Substitutions in a minibinder against a putative pterin-4-alpha-carbinolamine dehydratase

The target was a putative pterin-4-alpha-carbinolamine dehydratase from Nocardiopsaceae.

Target sequence: MRVLSEEEISTALASLAHWEHQADALARLAPTDDPAGMRAAVDSVSGAERDHVATRAAPNGLVVRVATPGAGVTDTDVELAARIEQTIEMGGSDARPQPPGGR

Starting binder sequence: HPKSPTEIEIEELKGLYEAFNRVYKFDVEEYKEAKKQGASKEIVGKKLKLVKGWAKALKGMKERIRRLEAKLAREQAQ

Backbone model:
Amino acid sequence: MRVLSEEEISTALASLAHWEHQADALARLAPTDDPAGMRAAVDSVSGAERDHVATRAAPNGLVVRVATPGAGVTDTDVELAARIEQTIEMGGSDARPQPPGGR
Amino acid sequence: HPKSPTEIEIEELKGLYEAFNRVYKFDVEEYKEAKKQGASKEIVGKKLKLVKGWAKALKGMKERIRRLEAKLAREQAQ
Repeated sequence: MRVLSEEEISTALASLAHWEHQADALARLAPTDDPAGMRAAVDSVSGAERDHVATRAAPNGLVVRVATPGAGVTDTDVELAARIEQTIEMGGSDARPQPPGGR
Repeated sequence: HPKSPTEIEIEELKGLYEAFNRVYKFDVEEYKEAKKQGASKEIVGKKLKLVKGWAKALKGMKERIRRLEAKLAREQAQ
């Protein structure tokens, strides 16, 4: 697990276009009609790194923040954000996680 | 003097709203460019759906902020 520089984060976010580097975290607003279901899906896909993830529900959306506690943004956080993004894109109204092995 | 947890949450959400509004504006421009370039109905429709989802979610985020502002006002009136 390696703390990333500003330039490394910017490069990583080139492939995570809906994620922002904000307040020492990776942040994403996930549009959804079911914020509670989306939160459950995010928590499920986060697995052992659940403590890296903070969520806040709003009407029709979920704010997701990813950072390594006490360190900032790491390469683990980028990988976690990519997993979360797949869950958001696969239709986050479904509370169950998607199977591994591609789309 | 120290800020309440409600004030802190409002400030955090307002900062996030501004960041996400920039993402939304980028997707709106992507949608407009796709229409201008004559992209397929499928591509334009997918981009429009994304833009509509963003607009709805950002509106929801503003509603959350408004509710927190009302909560703060009640707390300060005690």

Every structure and binding effect described here was computed, not measured.

Round 1. D27->L, in the binder's first helix, replaced an aspartate that hydrogen-bonded to target H18. Carrying it, the binder formed a weaker predicted interaction than the start, which remained the working design. The variant could not be placed reliably on the target, so it is only an inference that this particular interface depended on the hydrogen bond.

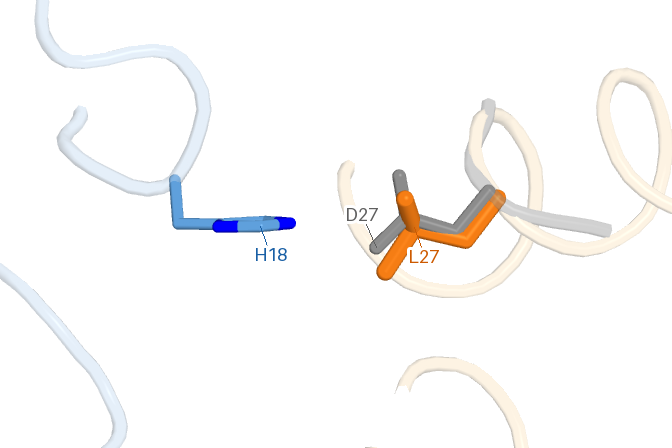
D27->L beside target H18, with the variant laid onto the earlier pose, the old side chain gray, the new one orange and the target blue. Each close-up shows one of several predicted models, with close polar atoms joined by dashes; the text goes by what most predictions agree on, which may be fewer bonds.

Round 2. G53->L, in the second helix, replaced a glycine that only grazed target P31. This was a large upgrade to predicted binding, and the variant became the working design. The leucine lay against target P31, T32 and D33, probably burying surface that glycine could not cover. The pose shifted too: binder L50 reached target P31, binder K49 took over from K56 in pairing with target D33, and binder E12 lost its salt bridge to target R56.

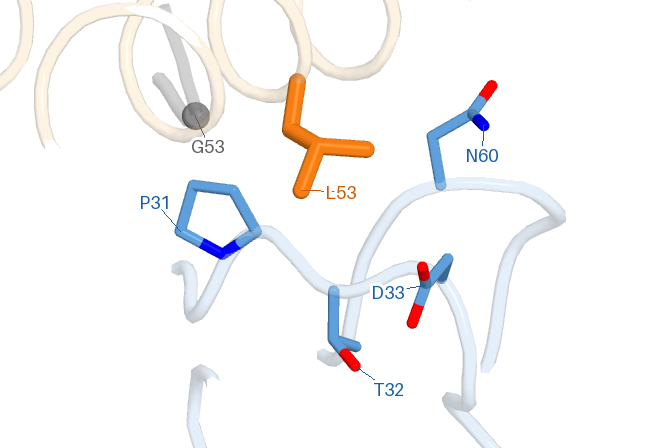
G53->L with target P31, T32, D33 and N60.

Round 3. L16->Y enlarged a first-helix leucine that rested on target Q22. Once it was in the sequence, predicted affinity was lower, so leucine stayed. The tyrosine kept that contact and added target A27. The contacts alone did not explain the loss, though a rigid ring may have fitted less comfortably against these strands.

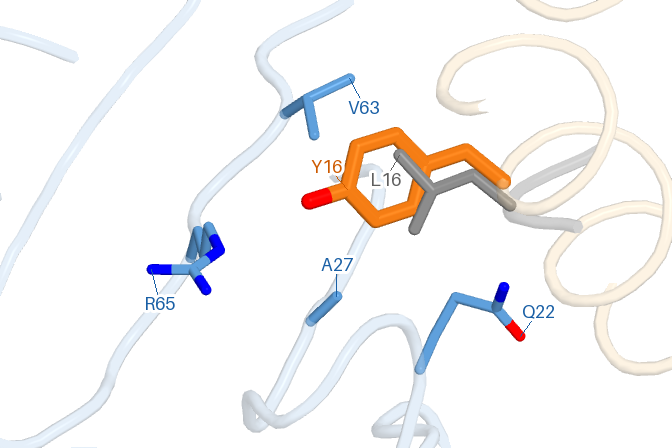
L16->Y with target Q22, A27, V63 and R65.

Round 4. R22->N removed the first-helix arginine that formed a salt bridge with target E20. In the model, this made the binder far less sticky toward the target, and it was dropped. No dependable pose emerged, but a short, neutral asparagine presumably could not replace arginine's reach and charge.

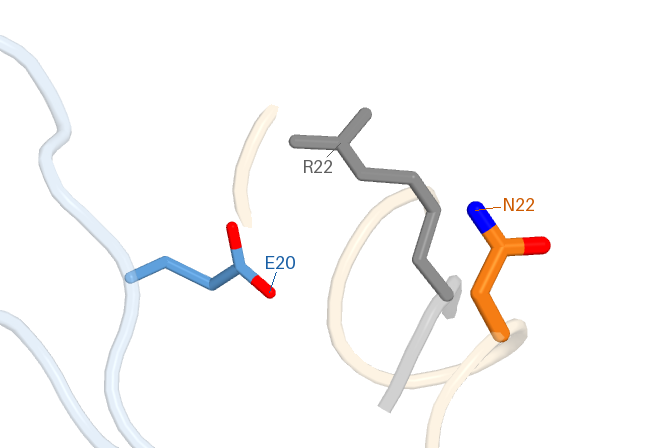
R22->N with target E20.

Round 5. L16->V shortened the leucine lying against target Q22. The predicted hold on the target became much looser, and leucine was again retained. Valine touched target V63 instead, while binder F20 lost that contact and binder V23 came off target E20. A shorter, beta-branched side chain seemed to disturb the surrounding packing, despite some new contacts elsewhere.

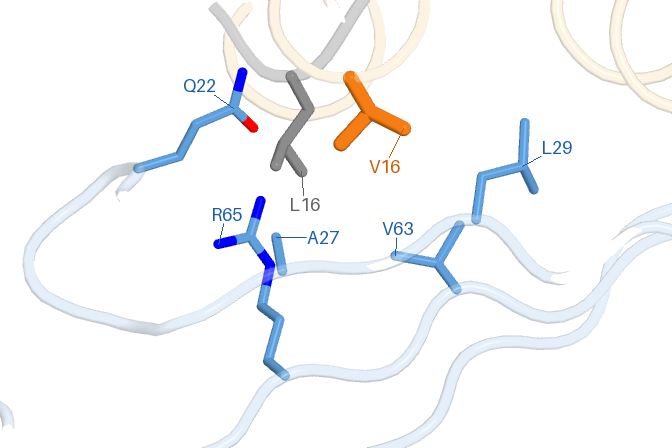
L16->V with target Q22, A27, L29, V63 and R65.

Round 6. F26->R replaced a first-helix phenylalanine resting on target A17, and R64->Q replaced a second-helix arginine close to the like-charged target R56. Introducing the pair raised predicted binding, and both entered the working design. Binder R26 hydrogen-bonded to the backbone of target A17, while binder Q64 bonded to that of target A57 and lay against target A58 and P59. In the shifted pose, binder L13 met target R56, and binder L16 reached target V63 and R65. Relief of repulsion and the new hydrogen bonds were both plausible causes, but the credit could not be divided.

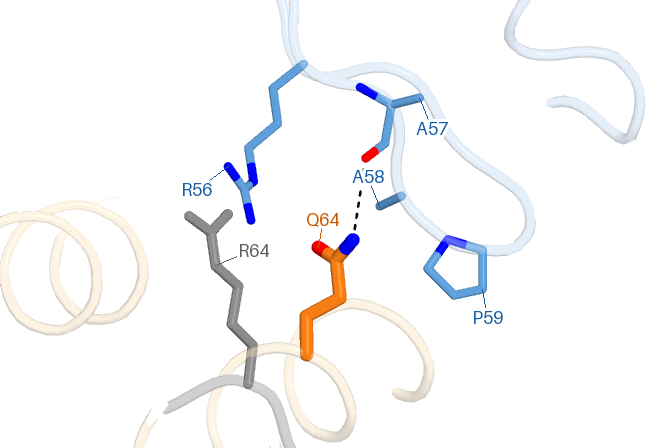
R64->Q with target R56, A57, A58 and P59.

Round 7. G15->H and A19->I enlarged two first-helix residues: the glycine brushed target Q22, and the alanine sat against target E20 and Q22. With both, the modelled interaction was far weaker than the working design's, and neither was kept. Both new side chains touched target Q22, and isoleucine retained target E20, but binder R22 lost its salt bridge and binder L16 left target V63 and R65. Added bulk at either position may have propped the helix away from its partners.

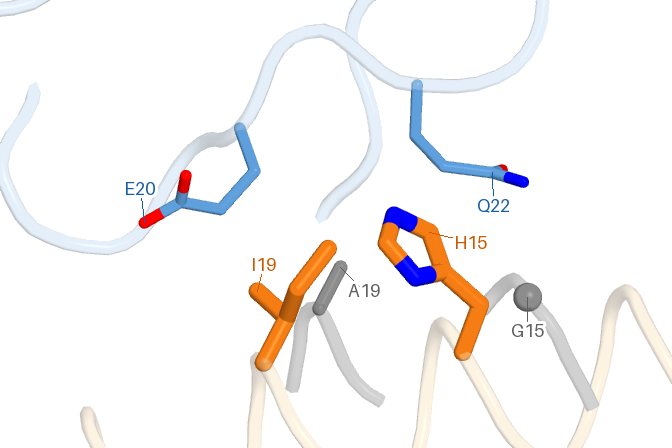
A19->I and G15->H with target E20 and Q22.

Round 8. V23->G removed a first-helix side chain nestled against target H18 and E20. It amounted to a large downgrade in predicted binding and was discarded. Glycine made no lasting contact, and binder R26 lost its hydrogen bond to target A17. Lost packing and a more flexible helix probably both contributed.

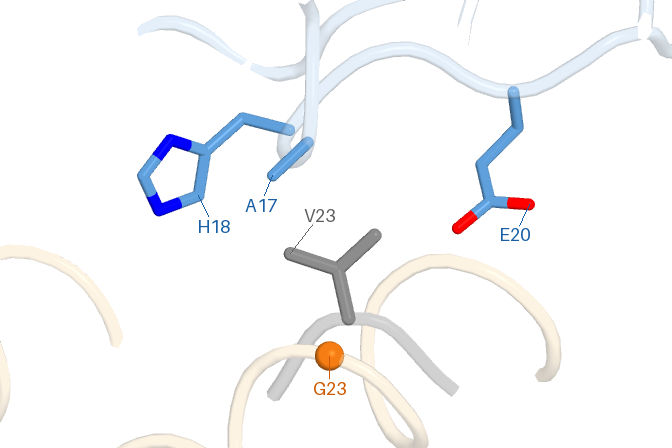
V23->G with target A17, H18 and E20.

Round 9. L13->Y changed a first-helix leucine on target R56, and L50->D a second-helix leucine then touching target D94. With these in place, predicted affinity was essentially unchanged, and the working design stood. Tyrosine still lay against target R56, aspartate only skimmed target G92, and binder Q64 lost its backbone hydrogen bond. Both positions appeared tolerant, although opposing effects could have cancelled.

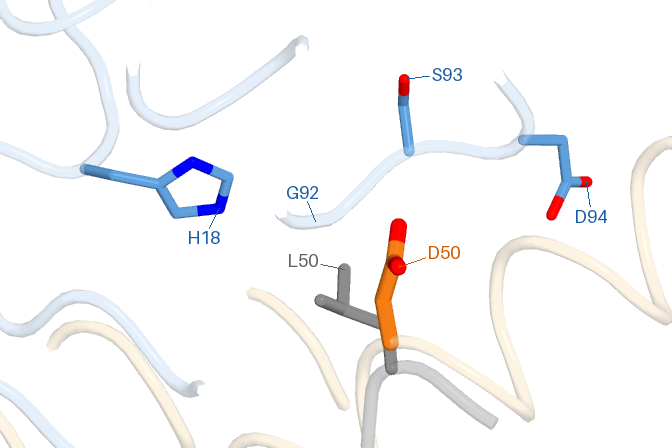
L50->D with target H18, G92, S93 and D94.

Round 10. L13->E replaced the leucine on target R56, and G15->Y the glycine just within reach of target Q22. Together they rendered the binder much less sticky in the prediction and were set aside. Glutamate formed a salt bridge with target R56 and tyrosine met target Q22, but the pose moved. Binder E9 lost its own bridge to that arginine, and binder L16 lost target V63 and R65. As in round 7, bulk at position 15 was a suspect, though it was not tested alone.

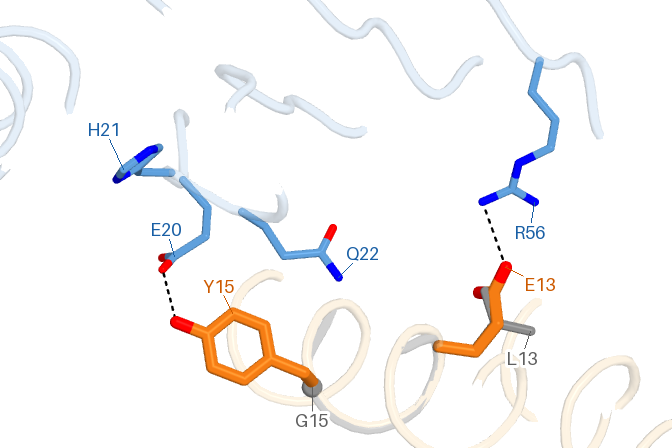
G15->Y and L13->E with target E20, H21, Q22 and R56, the old binder laid onto the new pose.

Round 11. L13->M varied the same leucine on target R56, while F20->L replaced a first-helix ring spanning target A27, R28, L29 and V63. The computed grip was far looser, so neither was adopted. Methionine preserved its predecessor's contact, but leucine no longer reached target V63. Losing the ring's broad coverage of the strands seemed the likelier cause, although the pairing left that unproven.

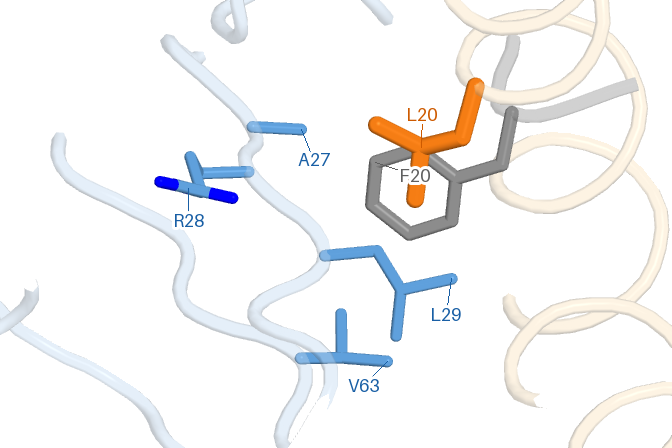
F20->L with target A27, R28, L29 and V63.

Round 12. D27->L was tried on the current working design, where the aspartate still hydrogen-bonded to target H18. Introducing it raised predicted binding, and it was carried forward. Leucine hardly touched the histidine, but binder R26 gained a salt bridge to target E20. Removing the adjacent negative charge may have freed that arginine, which was absent in round 1, and this would account for the opposite outcomes.

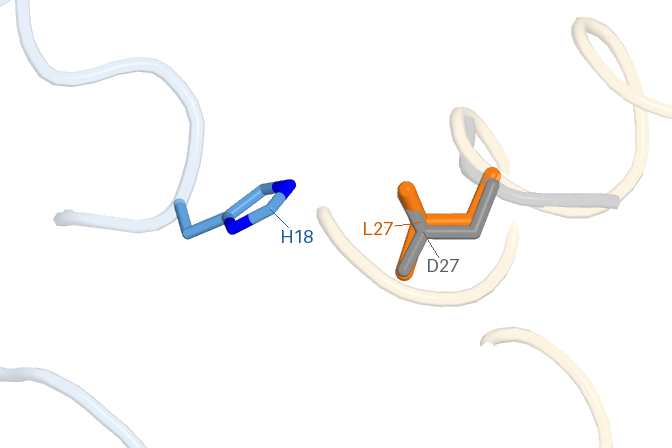
D27->L with target H18.

Round 13. R26->V removed the arginine that bonded to the backbone of target A17 and paired with target E20. Carrying valine, the binder roughly matched the working design in predicted binding, and arginine stayed. Valine had no consistent target contact, so the contacts did not explain the tolerance. This also cast doubt on the salt bridge as the source of the gain in round 12.

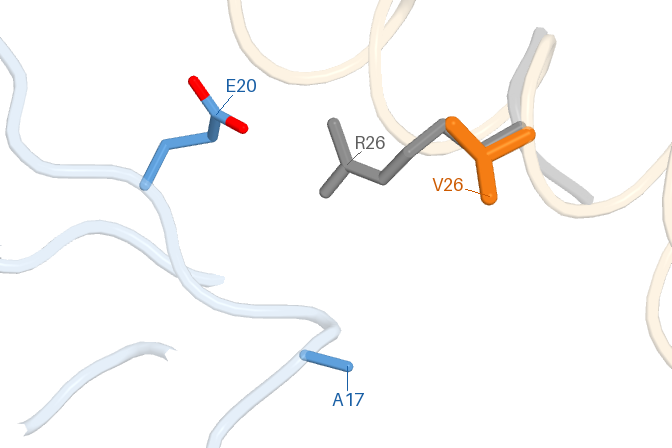
R26->V with target A17 and E20.

Round 14. R74->K exchanged a residue late in the second helix that had no lasting contact with the target. It was about neutral for predicted binding and was not retained. Lysine likewise made no stable contact, and keeping the charge away from the interface presumably changed little.

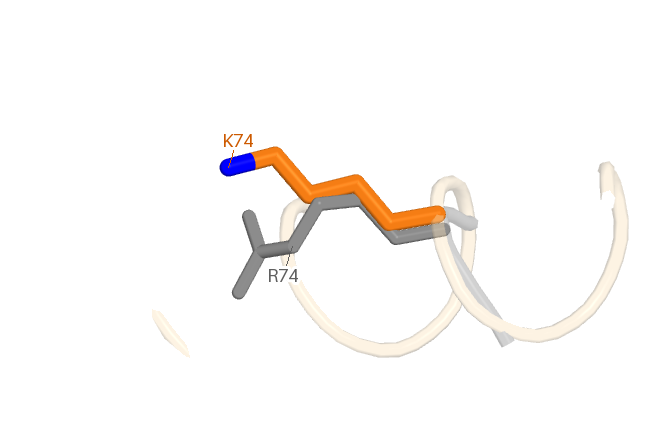
R74->K, with no target residue near enough to draw.

Round 15. K36->A trimmed a first-helix lysine that lay clear of the target. With alanine there, expected affinity was about the same, and the working design kept lysine. Alanine also found no partner, suggesting that this position contributed little to the interface.

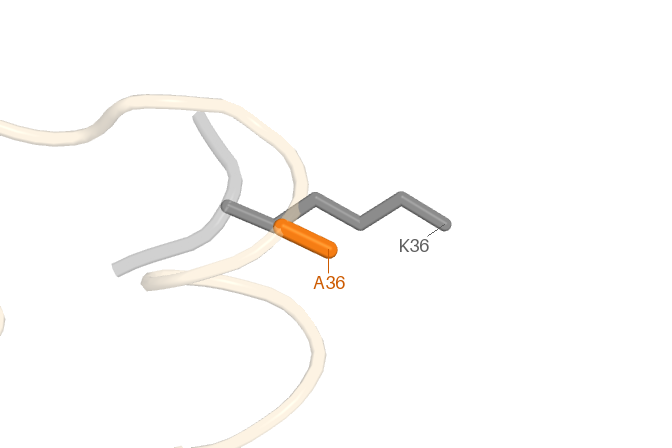
K36->A, with no target residue near enough to draw.

Round 16. L13->V shortened the leucine on target R56, and L27->G removed the one grazing target H18. The pair left the modelled binder less sticky and was rejected. Valine scarcely reached the arginine, glycine held no contact, and binder L53 slipped off target P31. Reduced packing or the poorer helix propensity of either replacement could have been responsible.

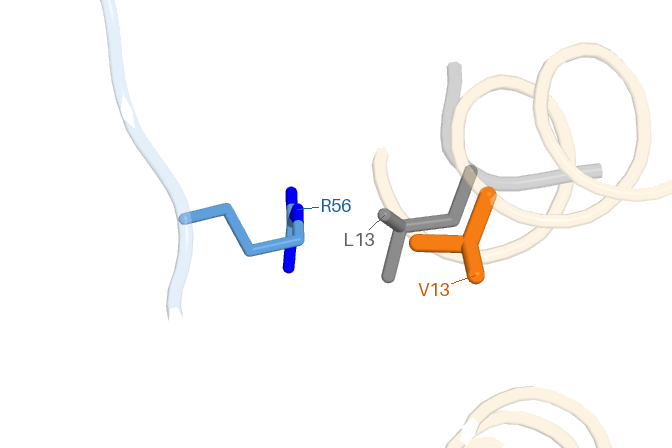
L13->V with target R56.

Round 17. L16->I altered the leucine seated on target Q22, V63 and R65, and L50->D replaced one now just brushing target H18. The predicted hold was looser, and neither was kept. Isoleucine retained only target V63, while aspartate hydrogen-bonded to target H18. Binder A57 and M61 also lost contact with target P31 and L29, respectively. Since L50->D had been tolerated in round 9 and valine had fared poorly at position 16, beta-branching there was the more likely cause.

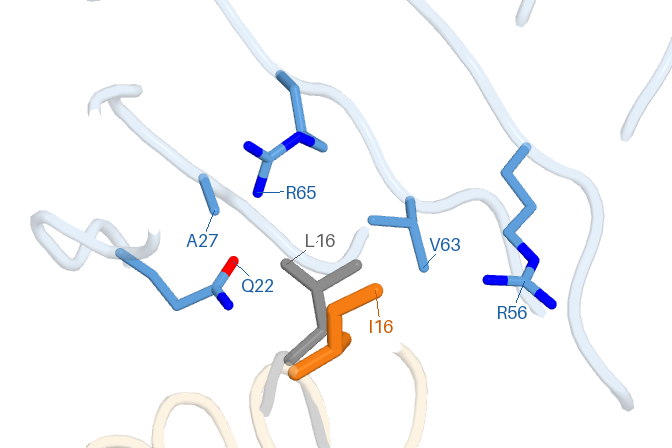
L16->I with target Q22, A27, R56, V63 and R65.

The best design overall was that of round 12, carrying F26->R, D27->L, G53->L and R64->Q. It was predicted to bind far better than the start, with a confidently modelled interface.

Final binder sequence: HPKSPTEIEIEELKGLYEAFNRVYKRLVEEYKEAKKQGASKEIVGKKLKLVKLWAKALKGMKEQIRRLEAKLAREQAQ

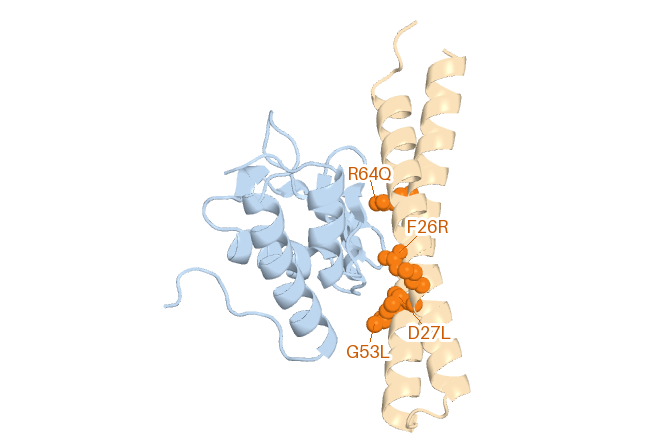
The whole final complex, with the target pale blue, the binder pale orange and the side chains that differ from the start as orange spheres.

For this target, the predictions favored two helices laid closely over its strands. On the binder's first helix, that meant an aromatic F20 across target A27, R28, L29 and V63, a leucine at position 16 against target Q22, V63 and R65, and V23 against target H18 and E20. A long, positive R22 paired with target E20, while binder E9 and L13 met target R56. On the second helix, leucine at position 53, against target P31, gave the largest predicted gain. Binder W54, A57, L58 and M61 completed the hydrophobic cover of target L29, although they were never varied.

At the edges, the predictions favored a neutral, polar binder Q64 near target R56, tested only alongside R26, and preferred leucine to aspartate at position 27 only after the other retained substitutions were present. They argued against added bulk around binder positions 15 and 19, tyrosine or beta-branched residues at 16, and smaller side chains at 22, 23 and probably 20. New contacts were generally a poor trade when they displaced that central packing.